# Side-chain swaps in a minibinder against a Kutzneria primase/polymerase protein

The target was a DNA primase/polymerase bifunctional N-terminal domain-containing protein from Kutzneria, and the sequence used may represent one domain of it.

Target sequence: MPEHESAQKRRAHDAACDYAHLAGWRLVPGATWDGARYTRGHAALPATELEPLFSKPTNNFRRVNAWWNVAPYAVLAPTGEQFDVISAPLVLGVAATRTGPLLRSIAPVSLSPERMRFLVTPGVPLHPELPGVELISTGSFTPLPPTRVPGGALTWWISPKWTDWRPGDPLAVQAALWEAAQSWGALQCSPS

The site spanned helices, strands and loops. Target Leu90, Val91, Val94 and Trp184 formed a nonpolar helical surface, while strands supplied Leu111 and the stretch from Thr155 to Ile158. Loops contributed Pro113, Glu114 and Gly151 to Leu154, and a helix near the N-terminus presented Arg10 and Arg11.

The starting design was a 63-residue minibinder that met this site with two helices.

Starting sequence: MEEDLEEELLEDYENLVRIFKKLMKRYGPKNPEISKFFKEMFSHKFDEYKEKLKKIKKRKKEE

A model of the two together, with the target as the first chain:
């Protein structure tokens, strides 16, 4: 319905403007998931996944405002400079948020149907014994809420508003995921 | 402004419910410890959303 799509566009627009204006995060529009396929804005052009539609991310408010007034584009941010992303399976991610390391040092974390994505200070390599956990860094992009993906939309589990728009401690996140993996890793049969 | 915030909270809540239902279906009776864990964690998150919505509705009623 046009009203449902308009609300989705407004949500993506408001979020992108907040990320650019309040957090100073550089953004780029991504292909839009319309419930059945990825599209490039108004045109139903094929795309296979979330991909940037332009080559240069920006935090310029006028440019971001203009971009997201057009369509409910995916809200993408380049990783490796302002933050990295540690992506974990849902069981491990949710469990990690209840461990001592993350209770003492919270991090912004988004929830999608398959993954939890922790935003962390960049430049710290991933511990090699965290199976199912991925580091997304230089040369890559991450979706941000309320980006739609197959199966649903991204939502903040812990909003960056609560962390003053600062990424979390990557060592605390990895320690938390390690603790969670000791308790729940065997029960998580097939992390994607 | 308050109407926009309420709509955002409801959409986020509905998305969380959708994800929760998928997880219960995936882990249901076969993984009772994981299922119980998700119920506890999402219950806390749902309560947070309900409290935020109550505060918004209370302010609207007082206006």
């Amino acid at each position: 319905m046009p009203e449902h799509e308009s609300a989705q566009k407004r949500r993506a627009h408001d979020a992108a403007c907040d990320y650019a204006h309040l957090a100073g995060w550089r953004l780029v529009p991504g292909a839009t998931w319309d419930g059945a396929r990825y599209t490039r804005g108004h045109a139903a052009l094929p795309a296979t996944e979330l991909e940037p539609l332009f080559s240069k991310p920006t935090n310029n408010f006028r440019r971001v405002n203009a971009w997201w007034n057009v369509a409910p584009y995916a809200v993408l941010a380049p990783t490796g400079e302002q933050f990295d992303v540690i992506s974990a399976p849902l069981v491990l991610g949710v469990a990690a948020t209840r461990t001592g390391p993350l209770l003492r040092s919270i991090a912004p974390v988004s929830l999608s149907p398959e993954r939890m994505r922790f935003l962390v200070t960049p430049g710290v390599p991933l511990h090699p014994e965290l199976p199912g956990v991925e580091l997304i860094s230089t040369g890559s992009f991450t979706p941000l809420p309320p980006t739609r993906v197959p199966g649903g939309a991204l939502t903040w589990w812990i909003s960056p508003k609560w962390t003053d728009w600062r990424p979390g401690d990557p060592l605390a996140v990895q320690a938390a995921l390690w603790e969670a993996a000791q308790s729940w890793g065997a029960l998580q049969c097939s992390p994607s | 402004m308050e109407e926009d915030l309420e709509e955002e909270l409801l959409e986020d809540y509905e998305n969380l419910v959708r994800i929760f239902k998928k997880l219960m279906k995936r882990y249901g009776p076969k993984n009772p410890e994981i299922s119980k864990f998700f119920k506890e964690m999402f219950s806390h998150k749902f309560d947070e959303y309900k409290e935020k919505l109550k505060k918004i509705k209370k302010r609207k009623k007082e206006e």

All structures and binding effects described here were computed, and none was measured in an experiment. Each swap was made in the binder on the running best, which at first was the starting design.

## Design 1: Glu11→Phe

Glu11, in the binder's first helix, lay against target Arg11 and formed a salt bridge with it. Its replacement by phenylalanine was predicted to be neutral and was not kept. The ring touched target Arg11 and Ala153, but both this position and binder Asp12 lost their salt bridges to Arg11. New packing may have offset the lost charge pairing.

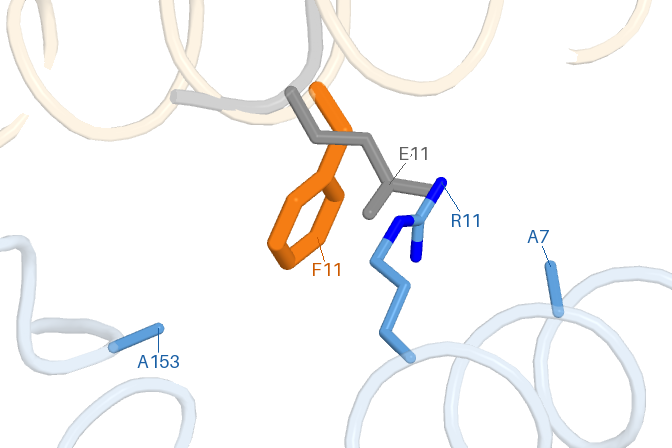
Glu11→Phe, with the old side chain in gray, the new one in orange, and target Ala7, Arg11 and Ala153 in blue. In every panel, a dashed line is a polar contact in that particular model; the text counts only contacts that most of the models share.

## Design 2: Lys45→Arg

In the second helix, Lys45 rested on target Trp157 and hydrogen-bonded to its backbone. With arginine there, the design was expected to be a weaker binder and was set aside. It could not be placed reliably on the target. Since the charge was preserved, the shape of lysine probably mattered.

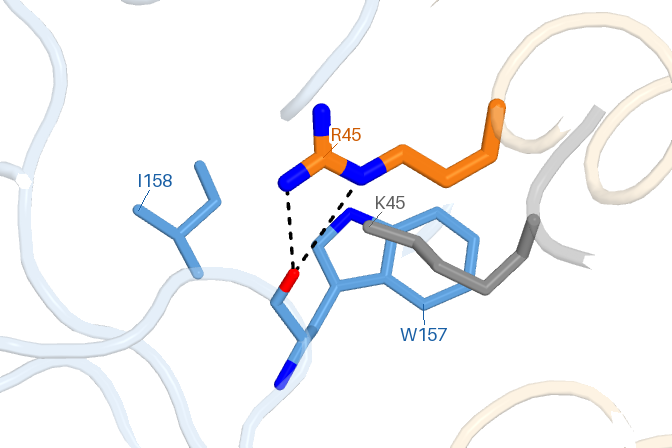
Lys45→Arg beside target Trp157 and Ile158.

## Design 3: Tyr27→Leu

Tyr27 in the first helix leaned on target Val91. The swap to leucine made little predicted difference, and the running best stood. Leucine only grazed Val91, and binder Phe37 lost contact with target Val94. An aromatic ring was apparently dispensable at position 27.

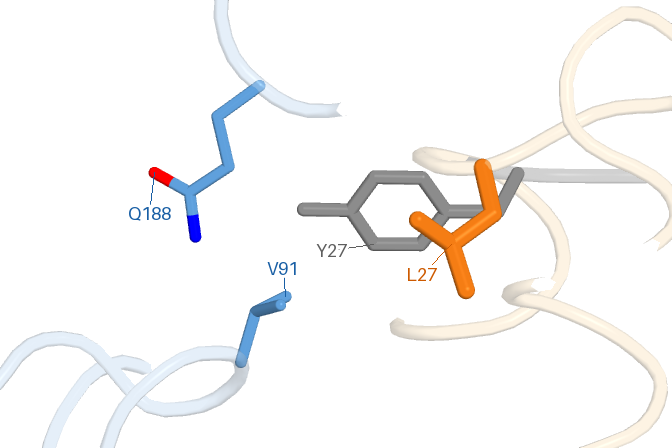
Tyr27→Leu with target Val91 and Gln188.

## Design 4: Asn15→Tyr

Asn15, midway along the first helix, touched target Ala153 and hydrogen-bonded to its backbone and to target Thr155. Tyrosine in its place was predicted to be deleterious and was dropped. No dependable bound structure emerged, although the large ring may have lacked room against the target loop.

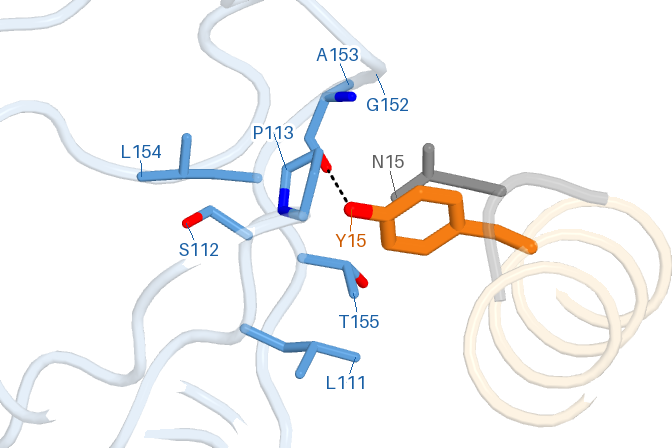
Asn15→Tyr with target Leu111 to Pro113 and Gly152 to Thr155.

## Design 5: Phe42→Trp

Phe42 in the second helix sat against target Leu111 and Trp157. Enlarging it to tryptophan was predicted to be neutral, so phenylalanine stayed. The indole kept those partners and reached target Val94, which suggested room for a larger, mostly nonpolar ring. Among other changes, binder Glu8 gained a salt bridge to target Lys161, while binder Asp12 lost its bridge to target Arg11.

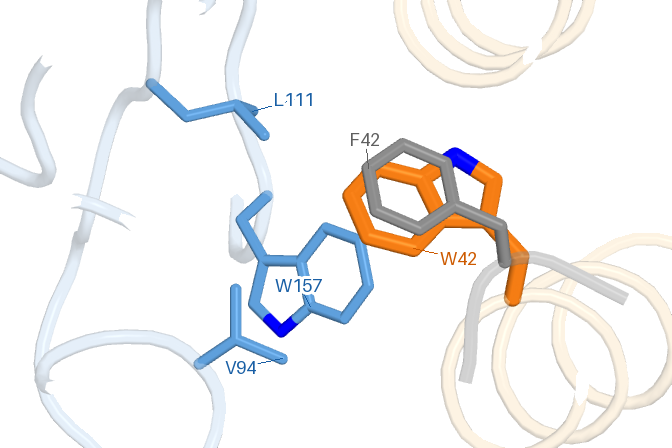
Phe42→Trp among target Val94, Leu111 and Trp157.

## Design 6: Lys45→Ile

Isoleucine replaced the lysine that lay along target Trp157 and bonded to its backbone. This design was expected to be a much weaker binder and was discarded. Its placement was uncertain, but a short, branched hydrocarbon cannot donate a hydrogen bond, which may explain part of the loss.

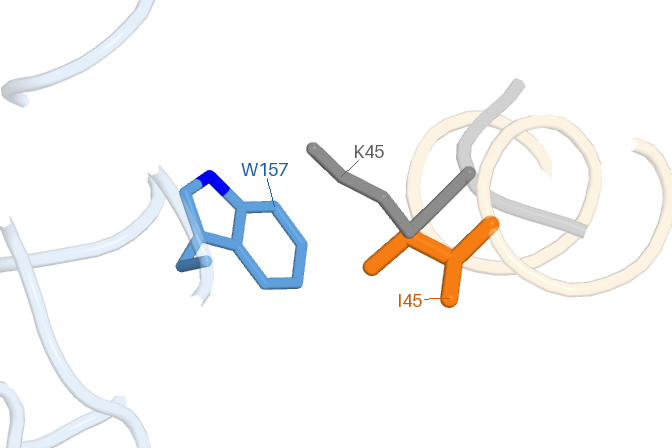
Lys45→Ile next to target Trp157.

## Design 7: Phe37→Asp

From the second helix, Phe37 nestled against target Val94, Ala95 and Trp184. The swap to aspartate was predicted to be deleterious and was not adopted. Aspartate gave up those contacts and merely brushed target Arg98. Binder Glu40 gained a salt bridge to that arginine, but this apparently could not repay the loss of a ring from a nonpolar patch.

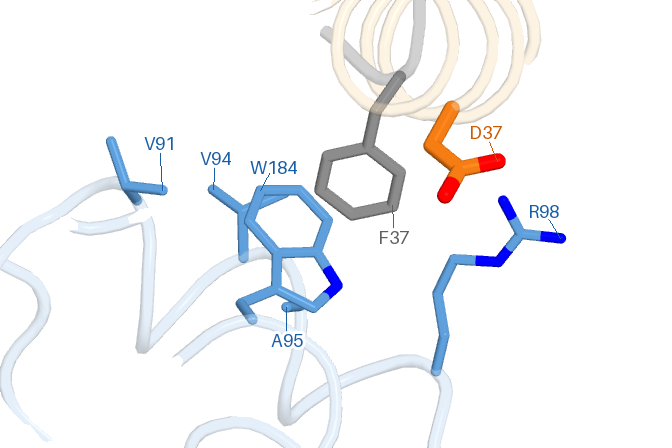
Phe37→Asp with target Val91, Val94, Ala95, Arg98 and Trp184.

## Design 8: Asn31→His

Asn31, in the loop between the binder's helices, had no persistent contact with the target. Histidine was predicted to be neutral, leaving the running best unchanged. It made only glancing contact with target Leu187, probably too little to matter.

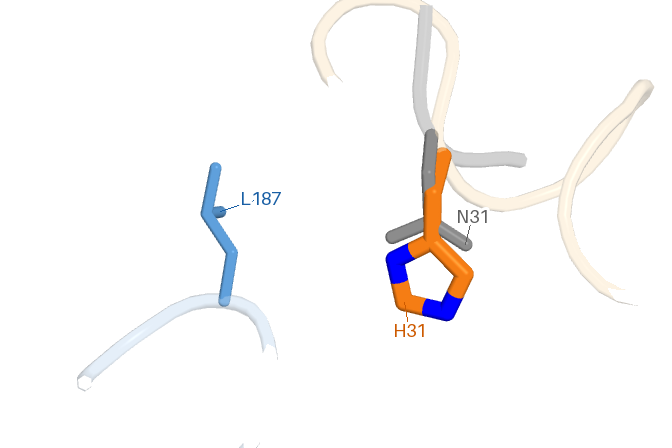
Asn31→His near target Leu187.

## Design 9: Tyr27→Gly

Glycine removed the side chain with which Tyr27 had touched target Val91. A weaker binder was expected, and tyrosine was retained. The new contacts could not be assigned with confidence. Because leucine had been tolerated, the cost may have come from losing all nonpolar bulk or from glycine's tendency to loosen a helix.

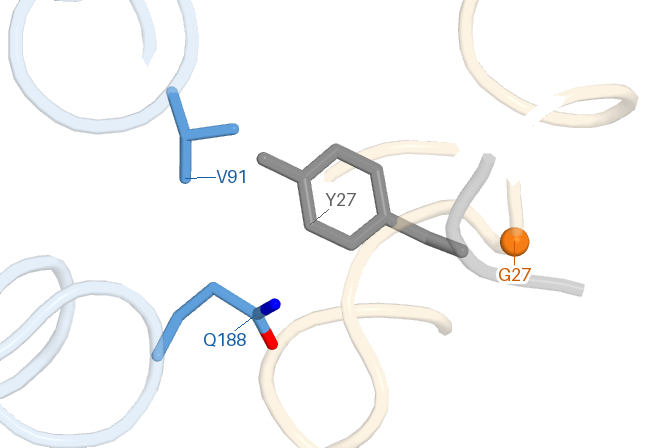
Tyr27→Gly with target Val91 and Gln188.

## Design 10: Lys45→Tyr

Lys45, the binder's partner for the backbone of target Trp157, was exchanged for tyrosine. The swap was predicted to be strongly deleterious and was rejected. As with arginine and isoleucine, no trustworthy arrangement of the complex emerged. Together, these designs suggested a need for lysine's slender chain and terminal amine.

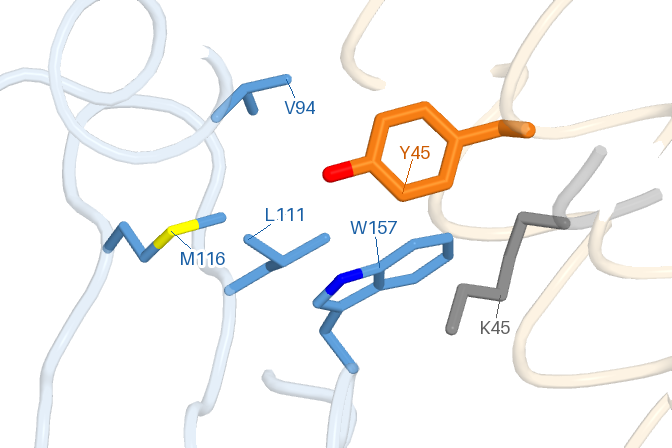
Lys45→Tyr with target Val94, Leu111, Met116 and Trp157.

## Design 11: Phe42→Tyr

This swap added a hydroxyl to the ring that met target Leu111 and Trp157. The result was expected to be a far weaker binder and was not carried forward. How it sat on the target was unclear. Since the larger tryptophan had been tolerated, a polar group at the ring's tip in nonpolar surroundings was a likelier cause than size alone.

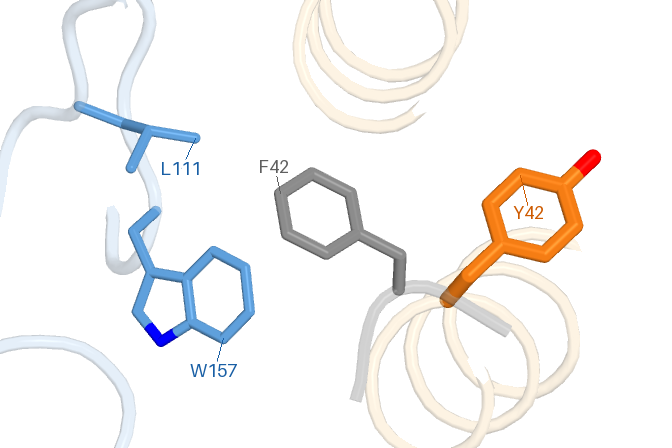
Phe42→Tyr beside target Leu111 and Trp157.

## Design 12: Asn15→Val

Valine replaced the asparagine that hydrogen-bonded to target Thr155 and the backbone of target Ala153. The swap was predicted to be beneficial, and this design became the running best.

Valine gave up the hydrogen bonds and fitted against both residues. Binder Arg26 gained a hydrogen bond to the backbone of target Pro113, and binder Glu8 traded proximity to the like-charged target Asp14 for a salt bridge with target Lys161. Binder Asp12 lost its bridge to target Arg11, and binder Phe42 its contact with target Leu111. Given the result with tyrosine, position 15 seemed to suit a compact nonpolar group, which costs less than an amide to remove from water.

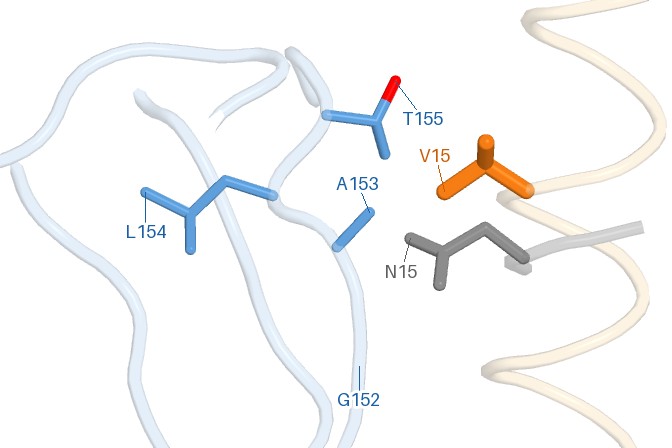
Asn15→Val against target Gly152, Ala153, Leu154 and Thr155.

## Design 13: Lys22→Asn

In the running best, now carrying Val15, Lys22 of the first helix touched target Gly151 and hydrogen-bonded to its backbone. Asparagine was predicted to be highly deleterious, so lysine remained. The new side chain scarcely met Gly151 and was probably too short to make the bond. Binder Arg26 also lost its hydrogen bond to target Pro113, and binder Ile34 parted from target Leu187.

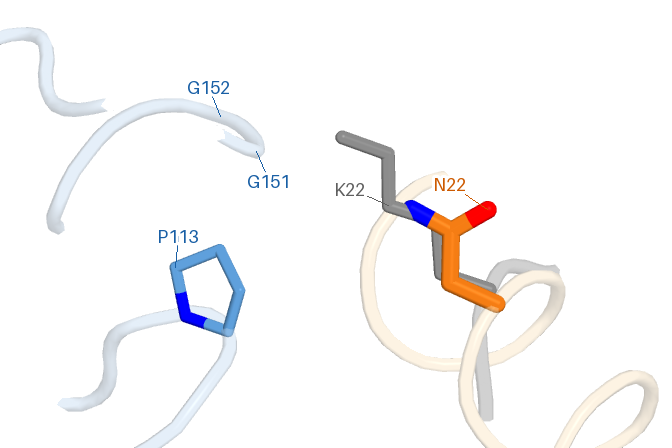
Lys22→Asn with target Pro113, Gly151 and Gly152.

## Design 14: Asp12→Tyr

Asp12 in the first helix now made only marginal contact with target Thr155. With tyrosine there, the design was expected to be a much stronger binder, and it became the running best, carrying both Tyr12 and Val15.

The new residue settled against target Pro145, Thr155 and Trp156, hydrogen-bonded to target Tyr19, and made a backbone hydrogen bond with Thr155. In the second helix, binder Tyr49 gained a hydrogen bond to the backbone of target Trp156 and contact with target Trp162, although binder Ile34 left target Leu187. Tyrosine probably filled an underused part of the site, burying its ring while finding a partner for its hydroxyl.

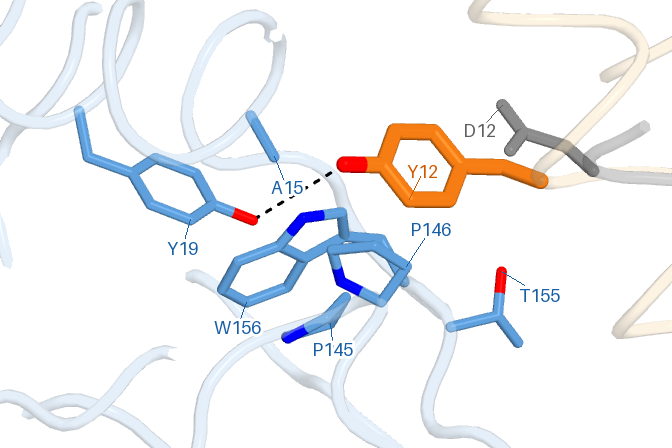
Asp12→Tyr among target Tyr19, Pro145, Pro146, Thr155 and Trp156.

## Design 15: Tyr12→Gln

Binder Tyr12, which engaged target Tyr19, Pro145, Thr155 and Trp156, was changed to glutamine. The predicted effect was strongly deleterious, and tyrosine was kept. Glutamine only skimmed Thr155, and other losses included the hydrogen bond from binder Tyr49 to target Trp156. As with aspartate, polarity without a broad ring seemed insufficient here.

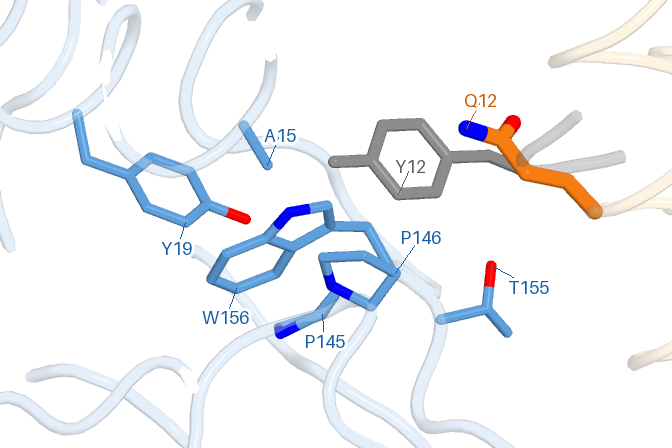
Tyr12→Gln among target Tyr19, Pro145, Pro146, Thr155 and Trp156.

## Design 16: Ile19→Tyr

Binder Ile19, in the first helix, lay over target Leu111, Ser112 and Pro113. The tyrosine design was expected to be a much weaker binder, and the running best stood.

The ring kept those contacts, reached target Ala153 and Thr155, and hydrogen-bonded to the Ala153 backbone. However, binder Tyr12 lost its hydrogen bonds with target Tyr19 and Thr155 and its contact with target Pro145. The added bulk seemingly made local gains at the expense of more valuable interactions two helical turns away.

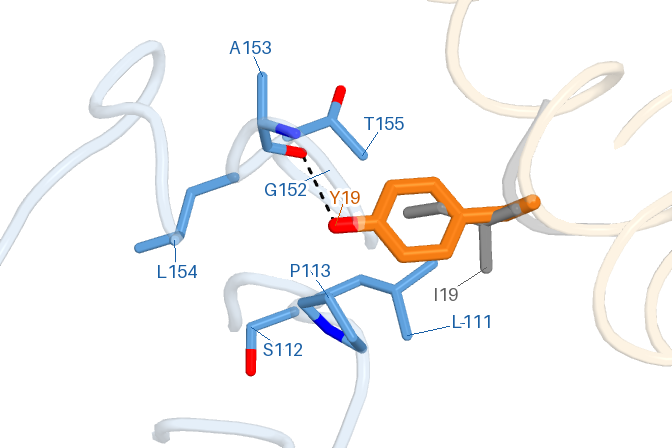
Ile19→Tyr with target Leu111 to Pro113 and Gly152 to Thr155.

## Design 17: Leu16→Ile

Leu16 in the first helix contacted target Leu111, Thr155 and Trp157. The swap to its isomer isoleucine was predicted to be severely deleterious and was not kept.

Isoleucine retained only Trp157, and the binder shifted on the target. Binder Tyr27 and Phe38 now reached target Trp184, but binder Glu11 lost its interactions with target Arg10 and Arg11, and binder Tyr12 lost its hydrogen bond to target Tyr19. Moving the side chain's branch closer to the backbone may have spoiled a fit that positioned the whole helix.

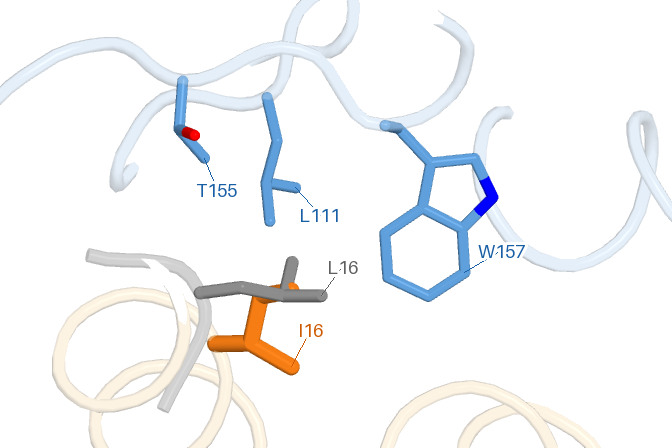
Leu16→Ile beside target Leu111, Thr155 and Trp157.

## The final design

Design 14, which combined Asn15→Val and Asp12→Tyr, was the best overall. It was expected to be a much stronger binder than the starting design, and its interface was predicted with confidence.

Final sequence: MEEDLEEELLEYYEVLVRIFKKLMKRYGPKNPEISKFFKEMFSHKFDEYKEKLKKIKKRKKEE

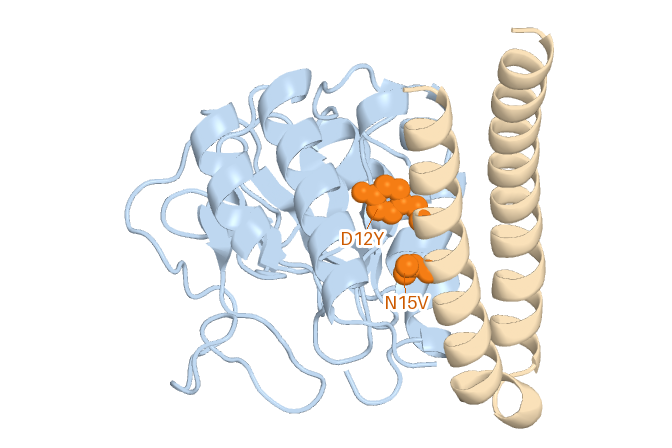
The final complex, with the target in pale blue, the binder in pale orange, and binder Tyr12 and Val15 as orange spheres.

## What the target wanted from a binder

Along the binder's first helix, the predictions favored tyrosine at position 12, where it could cover target Pro145, Thr155 and Trp156 and bond to target Tyr19. They also favored closely fitting aliphatic residues: Val15 against target Ala153 and Thr155, Leu16 against target Leu111, Thr155 and Trp157, and Ile19 over target Leu111 to Pro113.

On the second helix, they favored nonpolar rings, with Phe37 facing target Val94, Ala95 and Trp184, and phenylalanine or tryptophan at position 42 facing target Trp157. Lysine was preferred at binder positions 22 and 45, reaching the backbones of target Gly151 and Trp157, respectively. Binder Leu23, Phe38, Met41 and Tyr49 added packing, and binder Glu7, Glu8 and Arg26 formed salt bridges, but these were never swapped. Binder positions 11, 27 and 31 tolerated some change.

The predictions argued against tyrosine at binder positions 15, 19 and 42, isoleucine at 16, glycine at 27, aspartate at 37, smaller polar residues at 12, and every replacement tried for Lys22 or Lys45. Chemical similarity did not make a swap safe, and added contacts did not help when they came at the cost of those around binder Tyr12.